Student: An isoleucine on a loop of the target, a putative restriction endonuclease domain-containing protein from Cyanophyceae, meets several side chains of this 68-residue minibinder.

Target: MNAIQTTRLFTVNEYRQMAECGILKPEERTELIEGQVILMAAQKPPHAAISDNIEKYFRVLFEGVAAVRSQKPIVLSDRTEPEPDIALVRMQPRNYYDRHPTVEDLFLLVEVSDATLSFDINQKLAAYARSRVSDYWVADVNAGCIRIFRQPQNSEYLQQFFVHPGDLVTALAFPEKKIEIGQFFPS

Starting binder: GLILLSATIAKLMVDQFLDIVENNKLSPKEKKKFRKIFKLFIEYFGEFYMDDESKKKFRKIAKLLKKR

Structure prediction before any mutation:
Amino acid sequence: MNAIQTTRLFTVNEYRQMAECGILKPEERTELIEGQVILMAAQKPPHAAISDNIEKYFRVLFEGVAAVRSQKPIVLSDRTEPEPDIALVRMQPRNYYDRHPTVEDLFLLVEVSDATLSFDINQKLAAYARSRVSDYWVADVNAGCIRIFRQPQNSEYLQQFFVHPGDLVTALAFPEKKIEIGQFFPS
Amino acid sequence: GLILLSATIAKLMVDQFLDIVENNKLSPKEKKKFRKIFKLFIEYFGEFYMDDESKKKFRKIAKLLKKR
Repeated sequence: MNAIQTTRLFTVNEYRQMAECGILKPEERTELIEGQVILMAAQKPPHAAISDNIEKYFRVLFEGVAAVRSQKPIVLSDRTEPEPDIALVRMQPRNYYDRHPTVEDLFLLVEVSDATLSFDINQKLAAYARSRVSDYWVADVNAGCIRIFRQPQNSEYLQQFFVHPGDLVTALAFPEKKIEIGQFFPS
Repeated sequence: GLILLSATIAKLMVDQFLDIVENNKLSPKEKKKFRKIFKLFIEYFGEFYMDDESKKKFRKIAKLLKKR
């Protein structure tokens, strides 16, 4: 509590300057969440496997209609620049060569959660709702299911539900593209 | 939780900052840029994120950035 009282919040521009000058190195996987620099936990094998499965599934399913980004920055506000495990974004002719995607480019944001579930469904969820991320999925490694959050309002999502292996679901932006989430989790 | 993770990243950033400034010959333009970033760094981390070892490193960084 006392640390929060004295902490100045960084902008995305200030965060990038620290990375550019080498104070934040790429191997120190970090995110900027509402002005705070967050050190991401090392990926364990289940997290990595599920992330890879989702990425591979999405690259096939959304070929030609959306770009799939894995652990790359998305600029959600001037104080929030996460590196989500998977993001579906609008296709762009230069593939975001000149800038990172923003919330206006974003179709779907997916976090794969093992040890970080509480953070992903509390602090990150609130930050994503405030940034108006419309379709937010949390793949729960331990439970083997997906928690879906939609209809952001202020710091909350008005809609949330679970999807289990054997169920079919679609991304909000692509109602015609059925996703078999059982393909994300090893059998 | 997050406060502990913030303290961890603060120590890593202090070490990296000192390494860059101590082990590289910075041009006057680069020193000016690092001084600006150093001010932001102090404002972000404040006294609450720093143990005595990190505070000593901060003082060394400040001294090295003042040298010509």

Tutor: That is the target's Ile23. All structures and outcomes here are computed predictions, with nothing measured in a lab.

Student: Do L2E and M13W make this a better binder?

Tutor: No, a worse one is predicted. In the binder's first helix, Leu2 lies against target Gln123, and Met13 against target Met18, Ile23 and Leu24. The variant cannot be placed reliably. Tryptophan may crowd that patch, but the new charge could also be responsible.

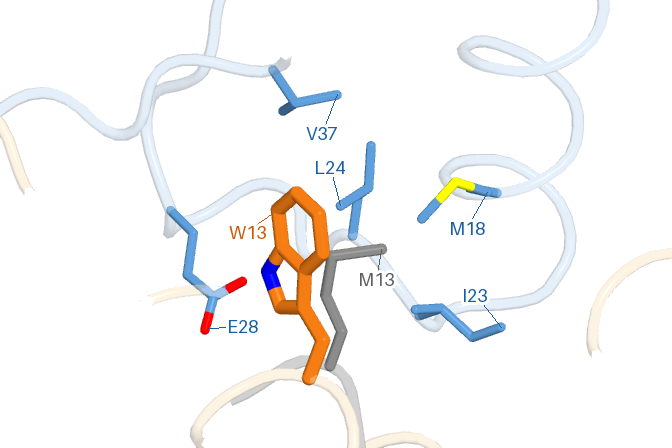
M13W beside target Met18, Ile23 and Leu24, with the old side chain gray, the new one orange and target residues blue. Each close-up shows one of several predicted models, with close polar atoms joined by dashes; the text counts only contacts that most of the models share.

Student: Suppose Q16I and Y49L were present. Would binding be poorer?

Tutor: Yes, poorer in the prediction, with an uncertain pose. Binder Gln16 rests against target Ile23 and Lys25, while Tyr49, on a binder loop, hydrogen-bonds to target Thr7. Neither replacement side chain can hydrogen-bond, which may matter.

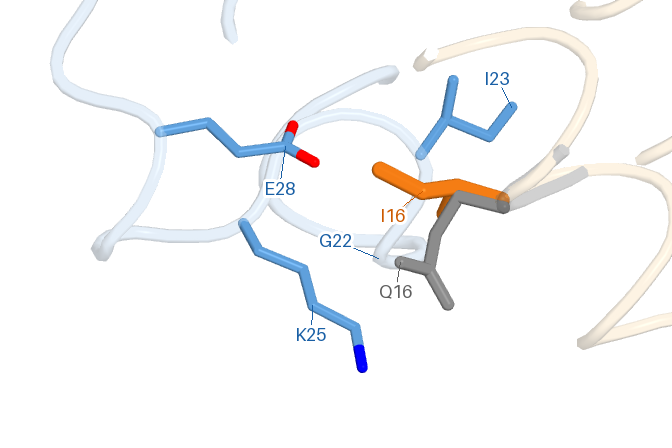
Q16I, overlaid on the earlier pose, near target Ile23, Lys25 and Glu28.

Student: Would T8R and L12I disrupt binding?

Tutor: No, they are predicted to enhance it, and this candidate becomes the current lead. Binder position 8 only brushes target Leu39, before and after. Ile12 settles against target Glu28, which leucine merely grazed, and binder Gln16 gains a hydrogen bond to the target's Ile23 backbone. The first helix may simply sit better.

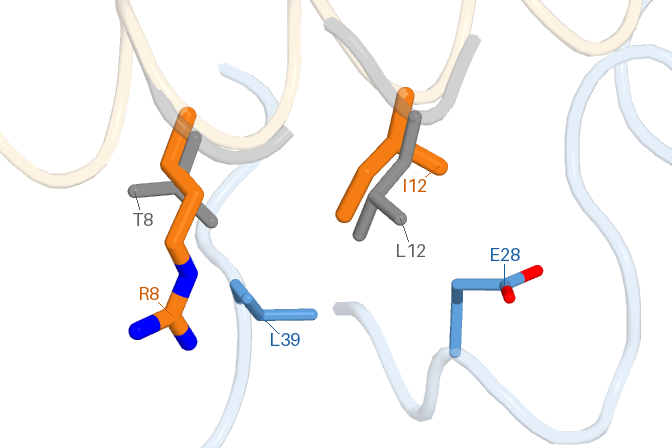
L12I and T8R with target Glu28 and Leu39.

Student: Quick check on L2K with F41Y: gain, loss or wash?

Tutor: A predicted loss, with no dependable pose. In the current lead, Leu2 contacts target Ile38, Phe119 and Gln123, and Phe41, in the second helix, contacts target Met18 and Ile23. Both changes bring polar groups to largely greasy surfaces, a plausible cost.

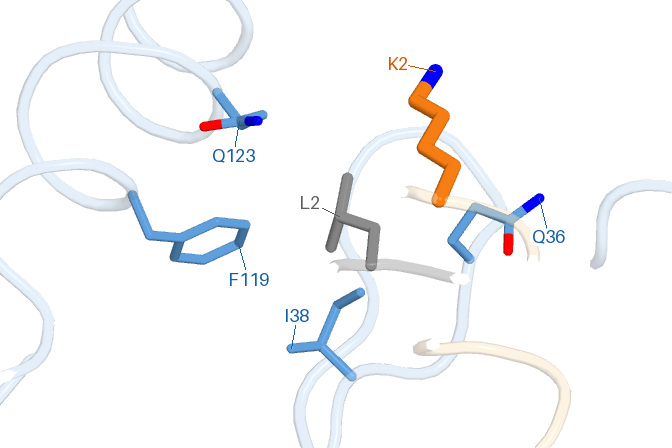
L2K near target Ile38, Phe119 and Gln123.

Student: Does binding get worse or better with Q16N and D52P?

Tutor: Far better, the prediction says, so both are carried forward. The shorter Asn16 keeps glutamine's hydrogen bonds to target Glu28 and the Ile23 backbone, stays against Lys25, and adds packing with Ile23. Position 52, in the binder's third helix, has no lasting target contact either way. Binder Tyr44 gains a hydrogen bond to the target's Val37 backbone, though binder Leu2 and Ile9 lose some packing. Neither change can be credited alone.

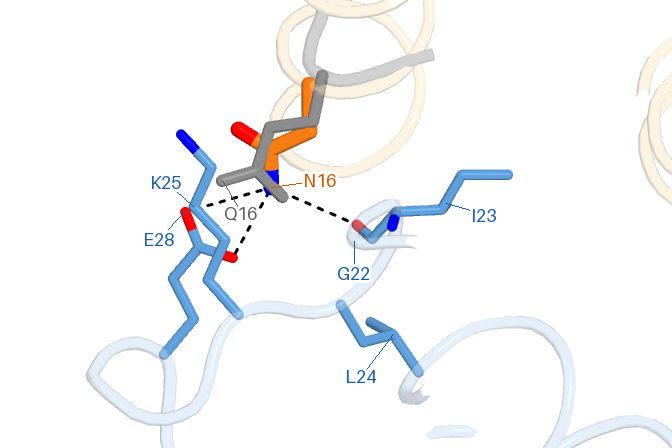
Q16N with target Ile23, Lys25 and Glu28.

Student: Do L40H and Y44K improve the binder?

Tutor: No, it is predicted to be far worse, with no trustworthy placement. In the second helix, Leu40 lies against target Arg8 and Glu14, while Tyr44 meets target Phe10 and bonds to the Val37 backbone. Histidine is more polar than leucine, and lysine lacks a ring, so both fits may suffer.

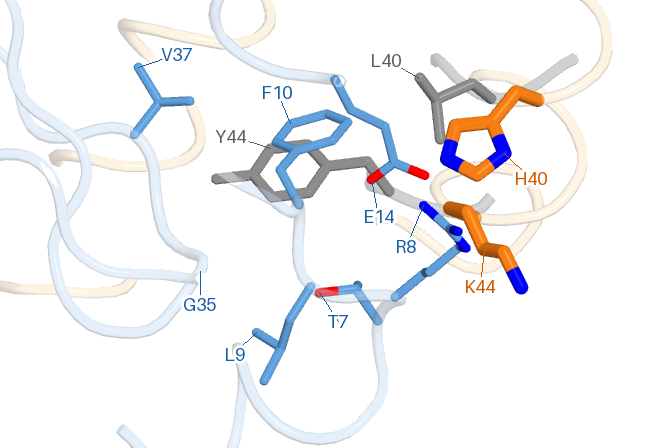
Y44K and L40H, overlaid on the earlier pose, near target Arg8, Phe10, Glu14 and Val37.

Student: Suppose we had M13S and Y44D. A poorer binder?

Tutor: Yes, a far poorer one is expected, and its pose is unresolved. Serine is probably too small to cover target Met18, Ile23 and Leu24 as Met13 does. Aspartate puts a short, charged group where the binder's ring met target Phe10.

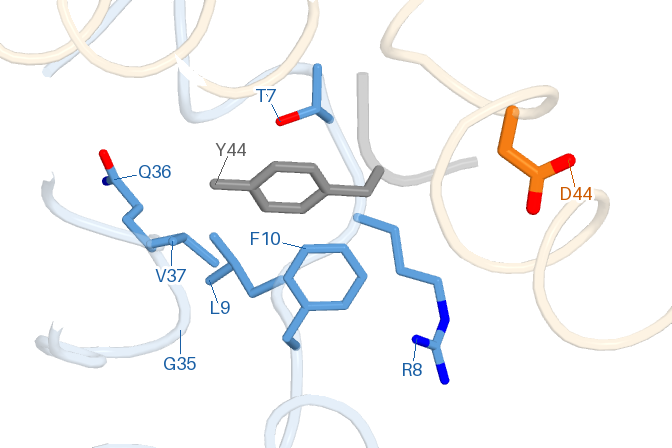
Y44D, overlaid on the earlier pose, near target Phe10 and Val37.

Student: Would F17Y and Y49R disrupt binding?

Tutor: Yes, predicted binding weakens. Binder Tyr17 meets target Ile23 just as phenylalanine did, while Arg49 gives up tyrosine's faint contact with target Ile4 and Thr7. Such small differences do not clearly explain the loss.

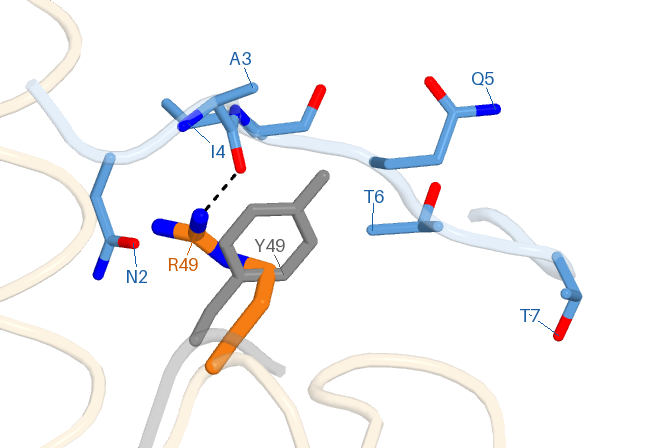
Y49R near target Ile4 and Thr7.

Student: I3V, F17W and F34N together: gain, loss or wash?

Tutor: A loss, as modelled. Binder Val3 loses a marginal contact with target Ala3, Trp17 still meets target Ile23, and Asn34 only skims target Cys21, which phenylalanine covered. Binder Lys33 gains a salt bridge to target Glu20, but Tyr44 loses its backbone hydrogen bond. The gains apparently fail to compensate.

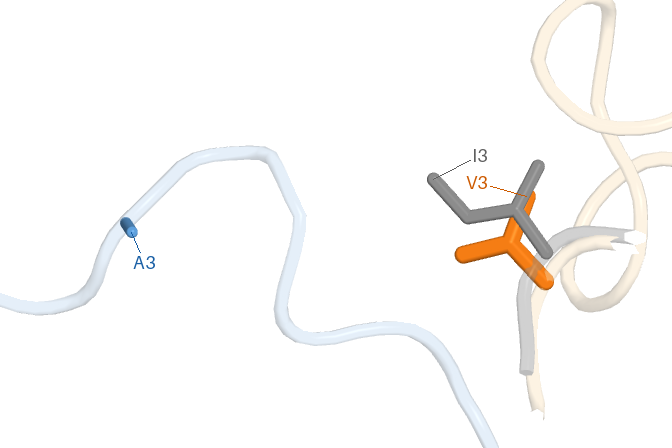
I3V near target Ala3.

Student: Is binding worse or better with M13E, F17V and L40F?

Tutor: Far worse, most likely, and no reliable pose emerges. Glutamate brings charge to the target's Met18, Ile23 and Leu24 patch, valine offers Ile23 less surface, and phenylalanine adds bulk beside target Arg8 and Glu14. Any of these could hurt.

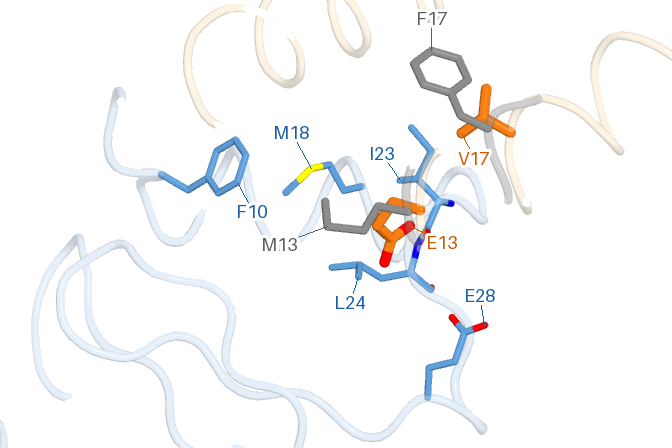
M13E and F17V, overlaid on the earlier pose, near target Met18, Ile23 and Leu24.

Student: Do N16L and Y44L make a better binder?

Tutor: No, a far worse one is predicted, with its placement in doubt. Leucine side chains cannot reproduce Asn16's hydrogen bonds to target Ile23 and Glu28, or Tyr44's to target Val37. Greasiness alone seems insufficient for this pair.

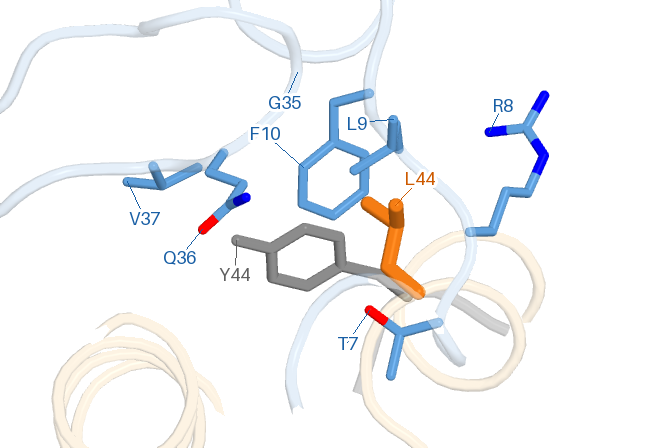
Y44L, overlaid on the earlier pose, near target Phe10 and Val37.

Student: With I12E, F34Y and Y49Q, would binding be poorer?

Tutor: Yes, the prediction is poorer. Binder Glu12 still touches target Glu28, but now like charges sit close together, a plausible penalty. Tyr34 keeps the contact with target Cys21, and Gln49 grazes target Gln5 instead of Ile4 and Thr7.

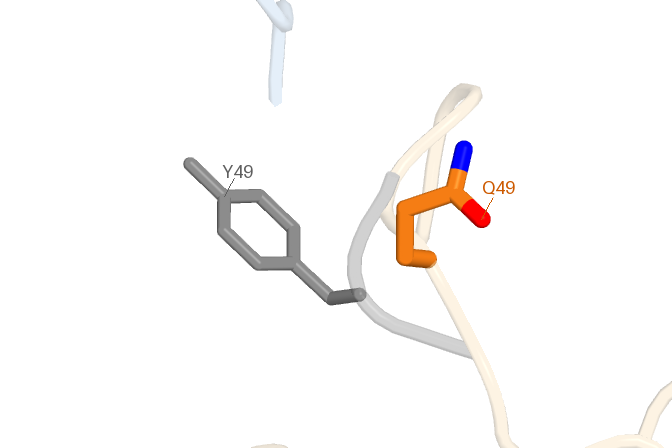
Y49Q, with the old binder overlaid on the new pose and no target residue close enough to draw.

Student: Would L40R and F41V disrupt binding?

Tutor: Yes, severely in the prediction, leaving no credible pose. Binder Arg40 might pair with target Glu14, but it could also repel target Arg8. Phe41 only just reaches target Met18 and Ile23 in the current lead, and valine may fall short.

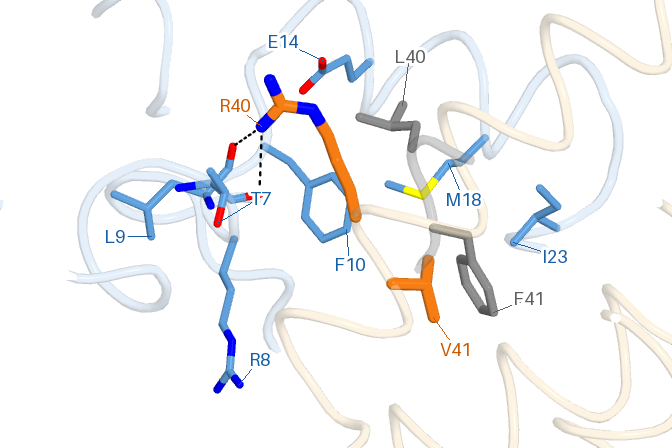
L40R and F41V near target Arg8, Glu14, Met18 and Ile23.

Student: What about L5E, I37L and F41I: gain, loss or wash?

Tutor: A predicted gain, making this the current lead. Binder position 5 still only brushes target Leu39. But Leu37 now sits against target Ile23, and Ile41 against target Phe10, Met18 and Ile23, where their predecessors made glancing contacts. The pose shifts, and binder Tyr44 also reaches target Leu9. A snugger hydrophobic fit is the likely reason.

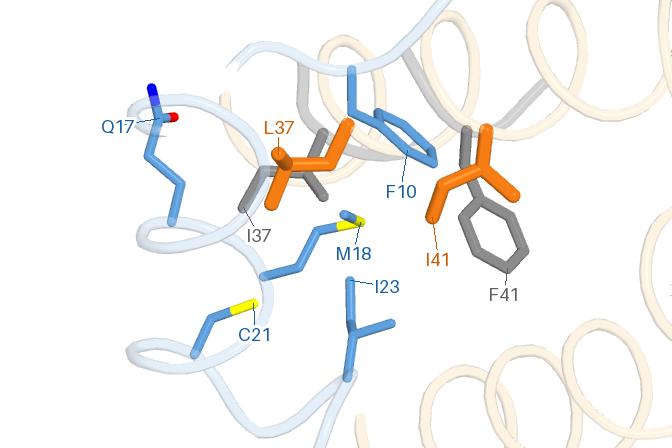
F41I and I37L with target Phe10, Met18 and Ile23.

Student: Does binding get worse or better with V14I and R68M?

Tutor: Worse, most likely. Binder positions 14, in the first helix, and 68, at the tail, make no consistent target contact before or after. The pose moves, but the contacts offer no explanation.

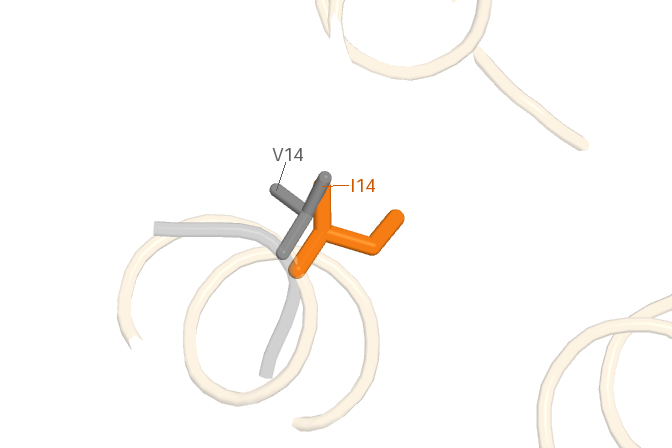
V14I, with no target residue close enough to draw.

Student: Do F17G, F34H and E47P improve the binder?

Tutor: No, it is predicted to be far worse. Gly17 loses target Ile23, and Pro47 loses glutamate's salt bridge and packing with target Arg8, while His34 still meets target Cys21. Glycine and proline may also destabilize their helices. New contacts from binder Met13 and Lys33 apparently cannot offset this.

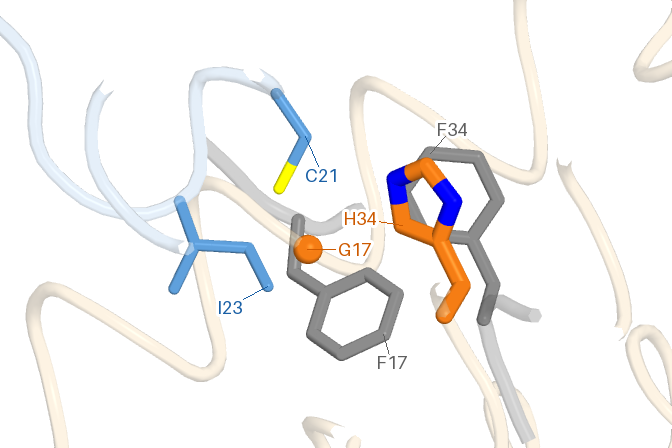
F34H and F17G near target Cys21 and Ile23.

Student: Which design comes out best?

Tutor: The one carrying L5E, T8R, L12I, Q16N, I37L, F41I and D52P. It is predicted to bind far better than the start, with a confidently modelled interface.

Final binder: GLILESARIAKIMVDNFLDIVENNKLSPKEKKKFRKLFKLIIEYFGEFYMDPESKKKFRKIAKLLKKR

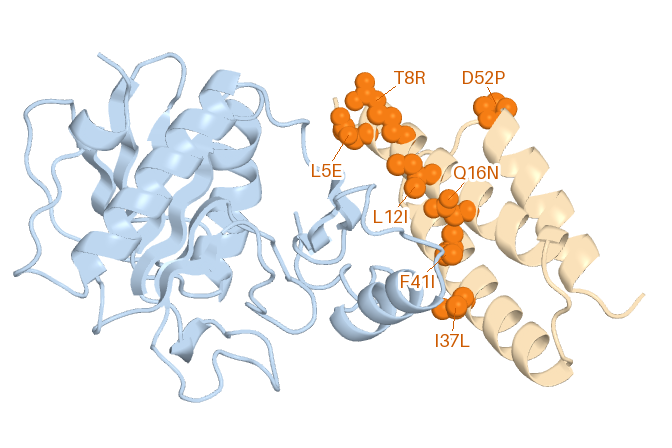
The final complex, with the target pale blue, the binder pale orange and side chains that differ from the start as orange spheres.

Student: So what does this target want?

Tutor: The predictions favor hydrophobic cover for the target's Phe10, Met18 and Ile23, supplied by binder Met13, Phe17, Leu37 and Ile41. Shape seems to matter, since the candidate with isoleucine at 41 improves and those with valine or tyrosine do not. Around that core, binder Ile9 and Arg8 meet target Leu39, Ile12 meets Glu28, Phe34 meets Cys21, and Leu40 meets Glu14.

They also favor well-placed polar groups on the binder: a short amide at 16 for the target's Ile23 backbone and Glu28, tyrosine at 44 for its Phe10 and Val37 backbone, and glutamate at 47 for its Arg8.

They disfavor replacing binder Met13, Leu40 or Tyr44 with anything tried here, purely greasy residues at 16, an acid facing target Glu28, and glycine or proline at helical contact positions. Every candidate combines changes, so each single-position preference remains an inference.